# Minibinder mutations against a Thermococcus MIP18 family-like protein

The target is a MIP18 family-like domain-containing protein from Thermococcus.

Target sequence: MGIEEEAIKRLRNVKDPVTEENIVDLGMVVSIVEDEDGVRLYLDLSRGTHGPFMDALTWPVRAKIVRDAVAVLSDLGKVEILDAKSFQRYYPEDD

Starting binder: PSLEEVFLKHPRVQRFIKKMVKVWAKELGISEEEARKLVIEEMLKVVEKLKKMSKEELEKLKASWNDPAGLVLGDMLLEEKSQ

The two are predicted to dock like this:
Amino acid sequence: MGIEEEAIKRLRNVKDPVTEENIVDLGMVVSIVEDEDGVRLYLDLSRGTHGPFMDALTWPVRAKIVRDAVAVLSDLGKVEILDAKSFQRYYPEDD
Amino acid sequence: PSLEEVFLKHPRVQRFIKKMVKVWAKELGISEEEARKLVIEEMLKVVEKLKKMSKEELEKLKASWNDPAGLVLGDMLLEEKSQ
């Protein structure tokens, strides 16, 4: 089993806290790239729950999803998580 | 009762608030009581913004939503704007 396949399997345990559906089935996992040090995950967080209240309240929900994704991937090496459209880095956080 | 009162007491809205409060409390490191206050405050700002939209704009935007609380408010506002 390749590292991308293993990462997808693990990411099925990460859920949108509003719908409680996993982020793989929601289509949030756009691509996973293995590099020499670990894994890079490209997420589209807009493919989960969306609308006027979710958009306004999203940043702690977004933070939770990112944190949970880091947790399930962390023993595969270094983890980097980026927005799939803007390439803004969600993890590690910039200073 | 005001639109805001009816909206906030709706069972689907209460369920949404409960879930958001748990997430906000944990991620911000604050009590659920404090998180509830913040969540409701932000939601009421959204209510005010949506009340200002035309019926046509609201109908177009609502078609793309799956946000449970958004759908409840959208239905309430569209009913109101049809009168």
């Amino acid at each position: 089993m390749g590292i991308e396949e293993e990462a997808i399997k693990r990411l099925r345990n990460v859920k949108d806290p509003v719908t409680e559906e996993n982020i793989v089935d929601l289509g949030m996992v756009v691509s996973i790239v293995e590099d020499e040090d670990g894994v890079r995950l490209y997420l589209d967080l807009s493919r989960g729950t969306h609308g006027p209240f979710m958009d306004a309240l999203t940043w702690p929900v977004r933070a939770k999803i990112v944190r949970d994704a880091v947790a399930v991937l962390s023993d595969l090496g270094k983890v980097e998580i980026l927005d799939a459209k803007s390439f803004q880095r969600y993890y590690p956080e910039d200073d | 009762p005001s639109l805001e009162e009816v909206f906030l007491k709706h069972p689907r809205v209460q369920r949404f608030i409960k879930k958001m409060v748990k997430v906000w409390a944990k991620e911000l490191g604050i009590s659920e009581e404090e998180a509830r206050k913040l969540v409701i405050e932000e939601m009421l700002k959204v209510v005010e913004k949506l009340k200002k939209m035309s019926k046509e704009e609201l109908e177009k935007l609502k078609a793309s939503w799956n946000d449970p609380a958004g759908l409840v408010l959208g239905d309430m506002l569209l009913e109101e704007k049809s009168q």

All structures and effects on binding described here are computed, not measured.

## Around the target's Phe53

What does L73M do in the binder's fifth helix?

Prediction: It boosts binding. Methionine rests against the target's Phe53 just as leucine does, but new contacts form elsewhere: binder Phe16, Val39 and Leu50 reach target Met54, Leu57 and Phe53, respectively. The flexible side chain may let this hydrophobic face settle more closely. This mutant becomes the template, the best design so far, on which further mutations are made.

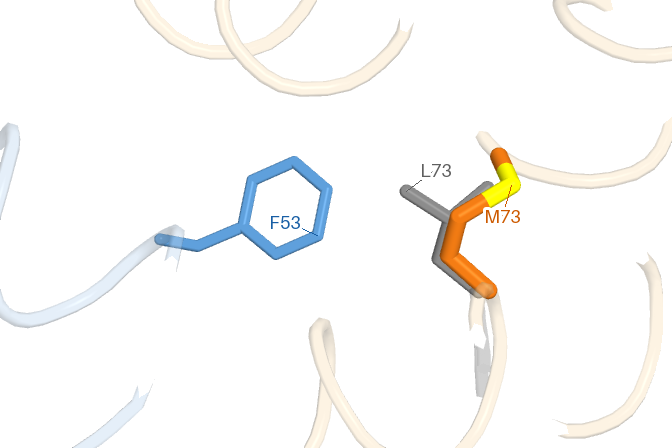
L73M beside target Phe53, with the old side chain in gray, the new one in orange and the target in blue. Throughout, dashed lines are the polar contacts of just the one model drawn; some don't hold up in repeat predictions, and the text doesn't count them.

How does K9N, in the first helix, fare?

Prediction: Binding is essentially unchanged. Neither lysine nor asparagine keeps in contact with the target, which probably explains why the lost charge matters little. The template keeps Lys9.

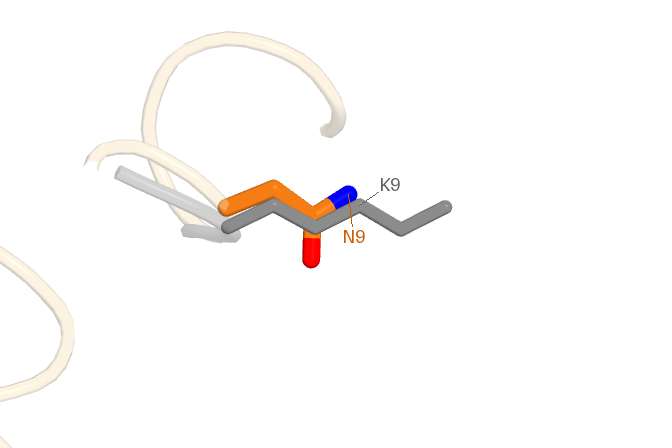
K9N, with no target residue near enough to show.

What happens with G70L in the fifth helix?

Prediction: Binding is diminished. Glycine only grazes the target's Pro52 and Phe53, whereas leucine presses against them. However, binder Met20 loses target Met54 and binder Leu50 loses target Pro52, suggesting that the added bulk displaces other packing. Gly70 stays.

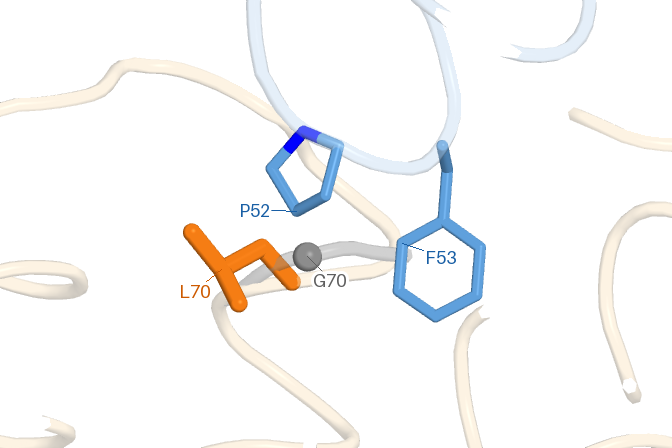
G70L next to target Pro52 and Phe53.

What is the effect of F16R in the second helix?

Prediction: This mutation diminishes binding. Phenylalanine lies among the target's Val18, Phe53, Met54 and Leu57, while arginine merely brushes Met54. Binder Met20 and Val23 also lose contacts. A charged group seems poorly suited to this greasy patch, and the template keeps Phe16.

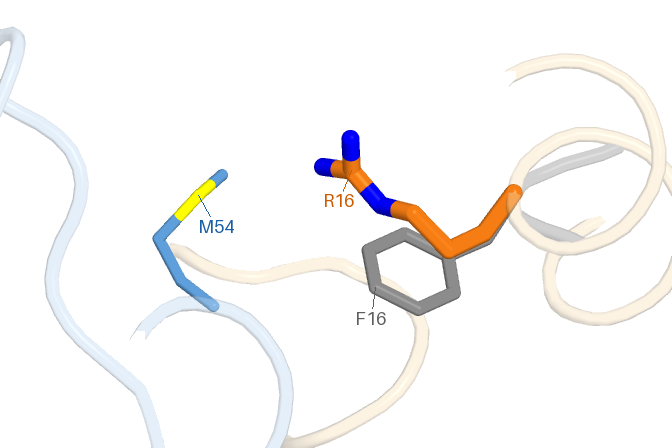
F16R near target Met54, with the old binder overlaid on the new pose.

What about D67F, in the loop between the binder's fourth and fifth helices?

Prediction: Binding is greatly diminished. Aspartate hydrogen-bonds to the backbone of target Phe53 and Met54 at the start of a helix, where exposed amide groups generally welcome a negative charge. A phenyl ring cannot make such bonds. The mutant cannot be placed reliably on the target, so its contacts are unknown, and Asp67 remains.

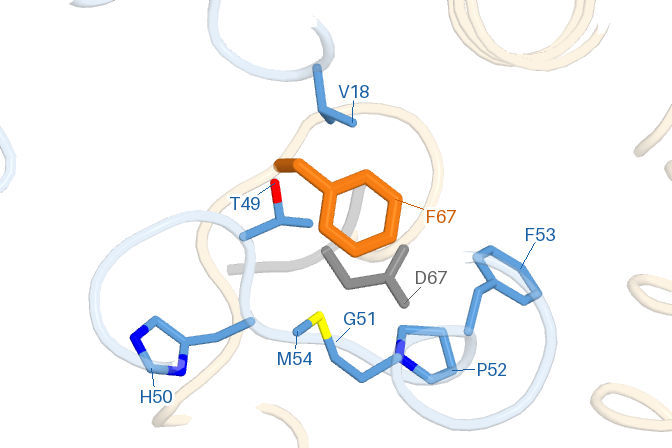
D67F with target Val18 and the stretch from Thr49 to Met54.

## The binder's second helix, fourth helix and adjoining loop

How does the second helix respond to V23E?

Prediction: The mutation diminishes binding. Valine sits against the target's Pro17, Pro60 and Val61. Glutamate keeps the prolines but trades Val61 for target Lys64, against which binder Glu27 no longer packs. The cost of placing a charge in nonpolar surroundings may outweigh any attraction to the lysine. Val23 is retained.

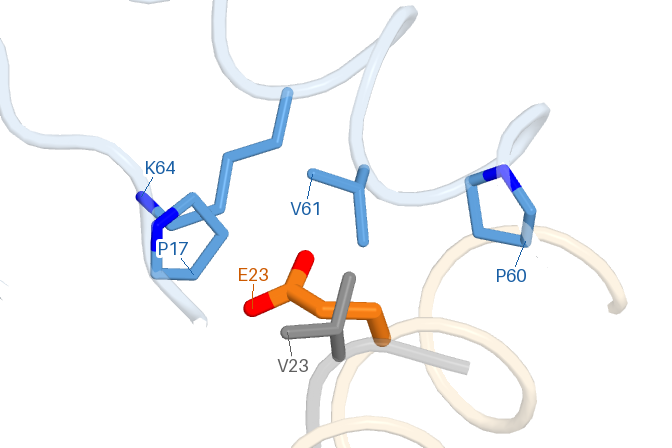
V23E among target Pro17, Pro60, Val61 and Lys64.

What does L61K do in the fourth helix?

Prediction: It boosts binding. Neither side chain has a lasting contact with the target, so the contacts do not explain the gain. Lys61 joins Met73 in the template.

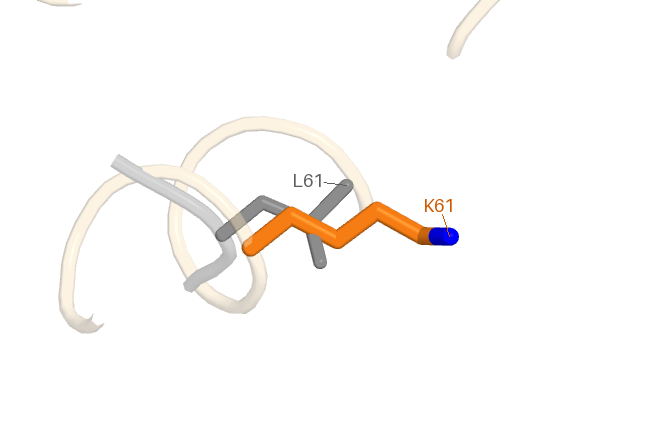
L61K, with no target residue close enough to draw.

How does N66T fare in the loop?

Prediction: Binding is diminished. Asparagine hydrogen-bonds to the backbone of target Gly48 and His50 and leans on Thr49 between them. Threonine preserves only the bonds to His50, perhaps because its shorter, branched side chain cannot reach as far along the target's loop. The template keeps Asn66.

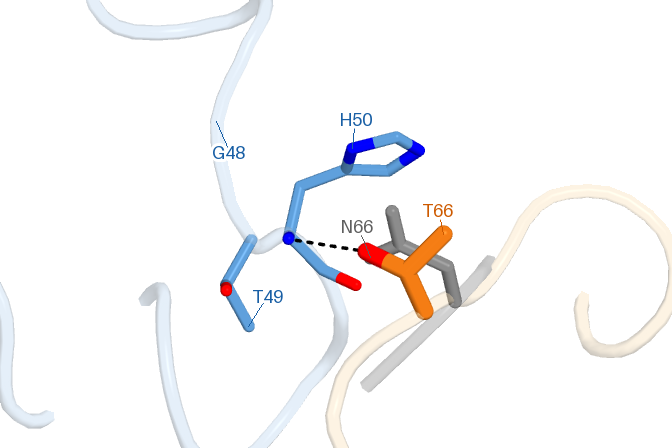
N66T alongside target Gly48, Thr49 and His50.

What follows from E27N in the second helix?

Prediction: It sharply diminishes binding. Glutamate lies against the target's Pro60 and Lys64 and forms a salt bridge with its Arg67. Asparagine, shorter and neutral, only skims target Pro17 and Lys64. Farther away, binder Ser64 loses its backbone hydrogen bond to target His50. Both charge and reach probably matter here, and Glu27 stays.

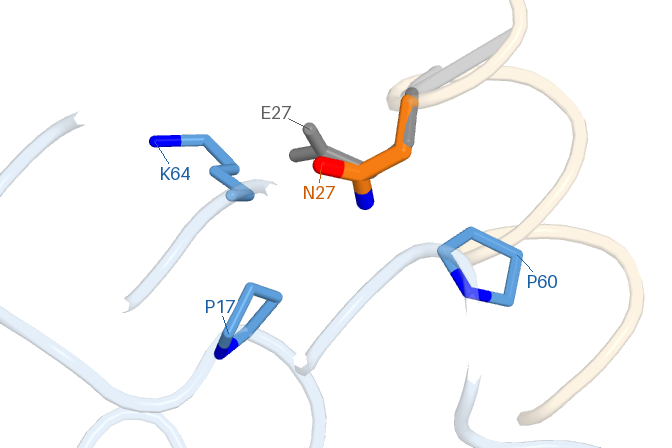
E27N near target Pro17, Pro60 and Lys64, with the old binder overlaid on the new pose.

What does W24Y do, a turn earlier in that helix?

Prediction: It diminishes binding. Tryptophan covers the target's Leu57, Trp59 and Pro60 and donates a hydrogen bond to the Leu57 backbone. Tyrosine still meets Leu57 and Pro60 but gives up that bond and the Trp59 contact. An aromatic ring alone appears insufficient, and Trp24 is kept.

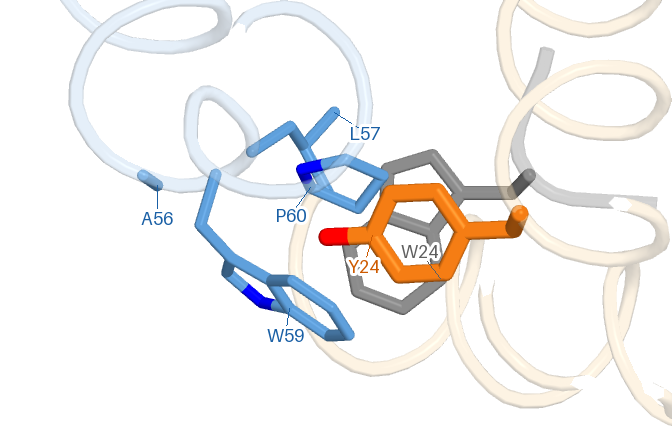
W24Y against target Ala56, Leu57, Trp59 and Pro60.

What happens with D67Q in the loop?

Prediction: Binding is strongly diminished. Glutamine keeps the main-chain bond with target His50 and still bonds to the backbone of Phe53, but no longer to that of Met54. Binder Phe16 and Met20 also lose hold of target Met54. A longer, neutral side chain presumably fits the start of the target's helix less well, and gains elsewhere do not compensate. Asp67 remains.

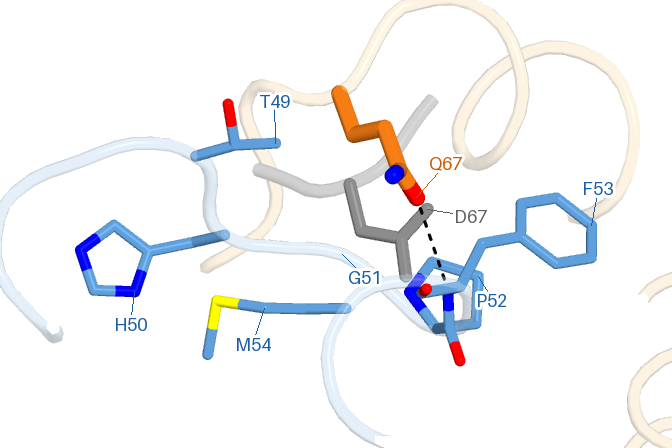
D67Q beside target residues Thr49 to Met54.

How does W24L fare in the second helix?

Prediction: This mutation greatly diminishes binding. Leucine touches the target's Trp59 and Pro60 but neither packs against Leu57 nor bonds to its backbone. Binder Asn66 also loses its bond to target Gly48. Tyrosine keeps the Leu57 packing and costs less, which suggests that reaching this residue matters. The template retains Trp24.

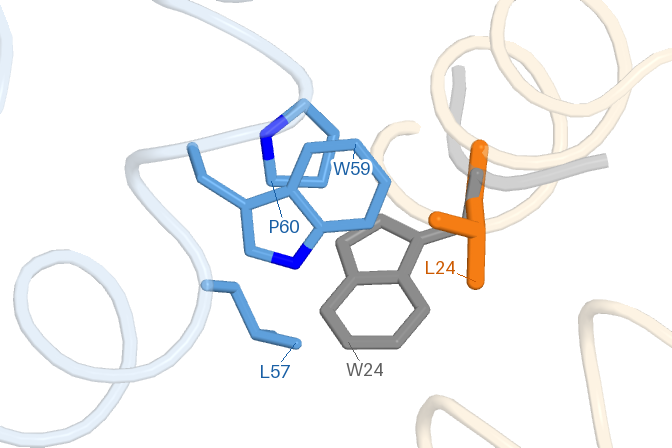
W24L with target Leu57, Trp59 and Pro60.

## Around the target's Lys64

What is the effect of K26E in the second helix?

Prediction: Binding is boosted. Lysine has no stable partner on the target, and in the starting design it lies near the like charge of target Arg67. Glutamate forms salt bridges with the target's Lys64 and Arg67, probably turning repulsion into attraction. Binder Lys19 also gains a salt bridge with target Glu20. Glu26 enters the template.

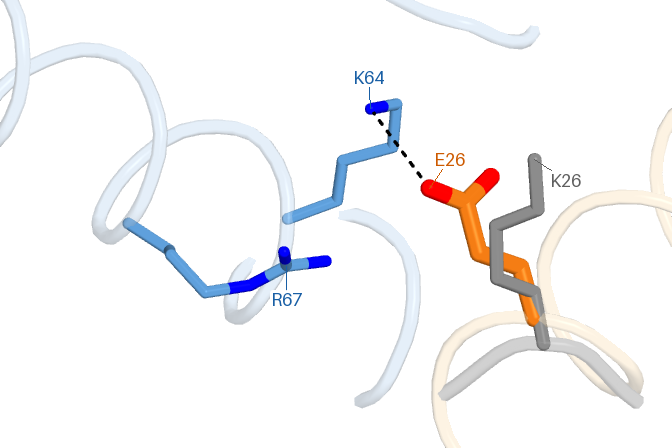
K26E facing target Lys64 and Arg67.

What about V23F on this template?

Prediction: It sharply diminishes binding. Phenylalanine keeps valine's contacts with target Pro17, Val61 and Lys64 and adds Pro60. Yet target Lys64 loses its salt bridge with binder Glu26 and its packing with binder Glu27, and binder Lys19 no longer rests on target Val18. The ring seems to win room at its neighbours' expense. Val23 stays.

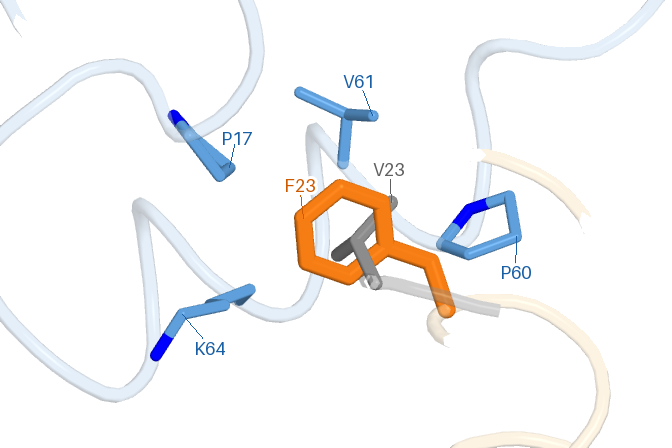
V23F amid target Pro17, Pro60, Val61 and Lys64.

What does V23E do now that the binder carries Glu26?

Prediction: Binding is greatly diminished, a larger drop than on the earlier template. Glutamate touches target Pro17 and Lys64 but again loses Val61, and the bridge from binder Glu26 to target Lys64 breaks. Crowding negative charges at binder positions 23, 26 and 27 may compound the loss of nonpolar packing. The template keeps valine.

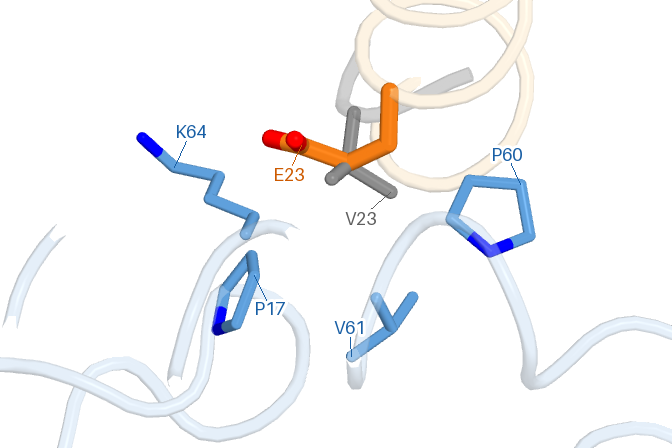
V23E with target Pro17, Pro60, Val61 and Lys64.

## The target's backbone from Thr49 to Met54

How does D67N fare in the binder's loop?

Prediction: It strongly diminishes binding. The main-chain bond with target His50 survives, but the hydrogen bonds to the target's Phe53 and Met54 disappear, as does packing against its Gly51 and Phe53. Asparagine is nearly the same size as aspartate, so the charged carboxylate is probably what this site needs. Asp67 is retained.

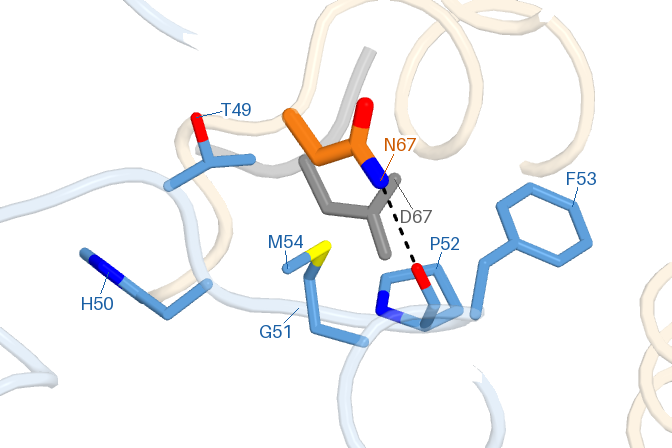
D67N next to target residues Thr49 to Met54.

## The whole interface

The best design carries K26E/L61K/L73M. It is predicted to bind far better than the starting binder, and its interface is modelled with confidence.

Final binder: PSLEEVFLKHPRVQRFIKKMVKVWAEELGISEEEARKLVIEEMLKVVEKLKKMSKEELEKKKASWNDPAGLVMGDMLLEEKSQ

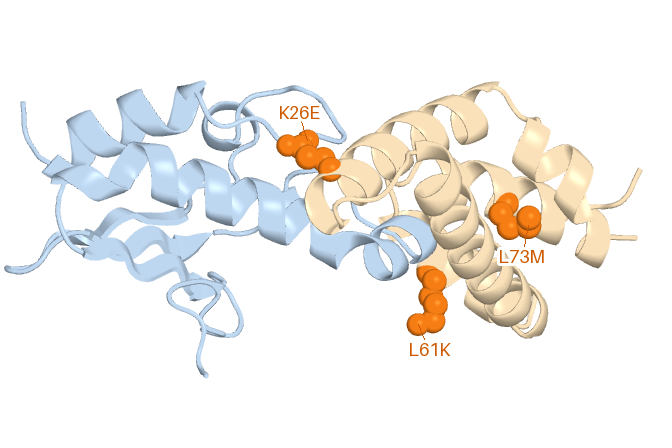
The final complex, with the target in pale blue, the binder in pale orange and the K26E/L61K/L73M side chains as orange spheres.

What does this target want from a binder?

The predictions favor a hydrophobic face over the target's Phe53, Met54 and Leu57, including binder Phe16 and Met73. Beside it, binder Trp24 supplies both broad packing and a hydrogen bond to the target's backbone. In the binder's loop, they favor Asn66 and especially Asp67, short polar side chains that bond to the target's main chain. Opposite the target's Lys64 and Arg67, they favor glutamates at binder positions 26 and 27, next to a compact, nonpolar Val23. Lysine is also preferred at binder position 61, without an evident contact to account for it.

The predictions argue against arginine at binder position 16, an acid or a large ring at 23, smaller side chains at 24, a short neutral one at 27, and bulk at 70. At position 67, even aspartate's close relatives, asparagine and glutamine, are predicted to diminish binding greatly.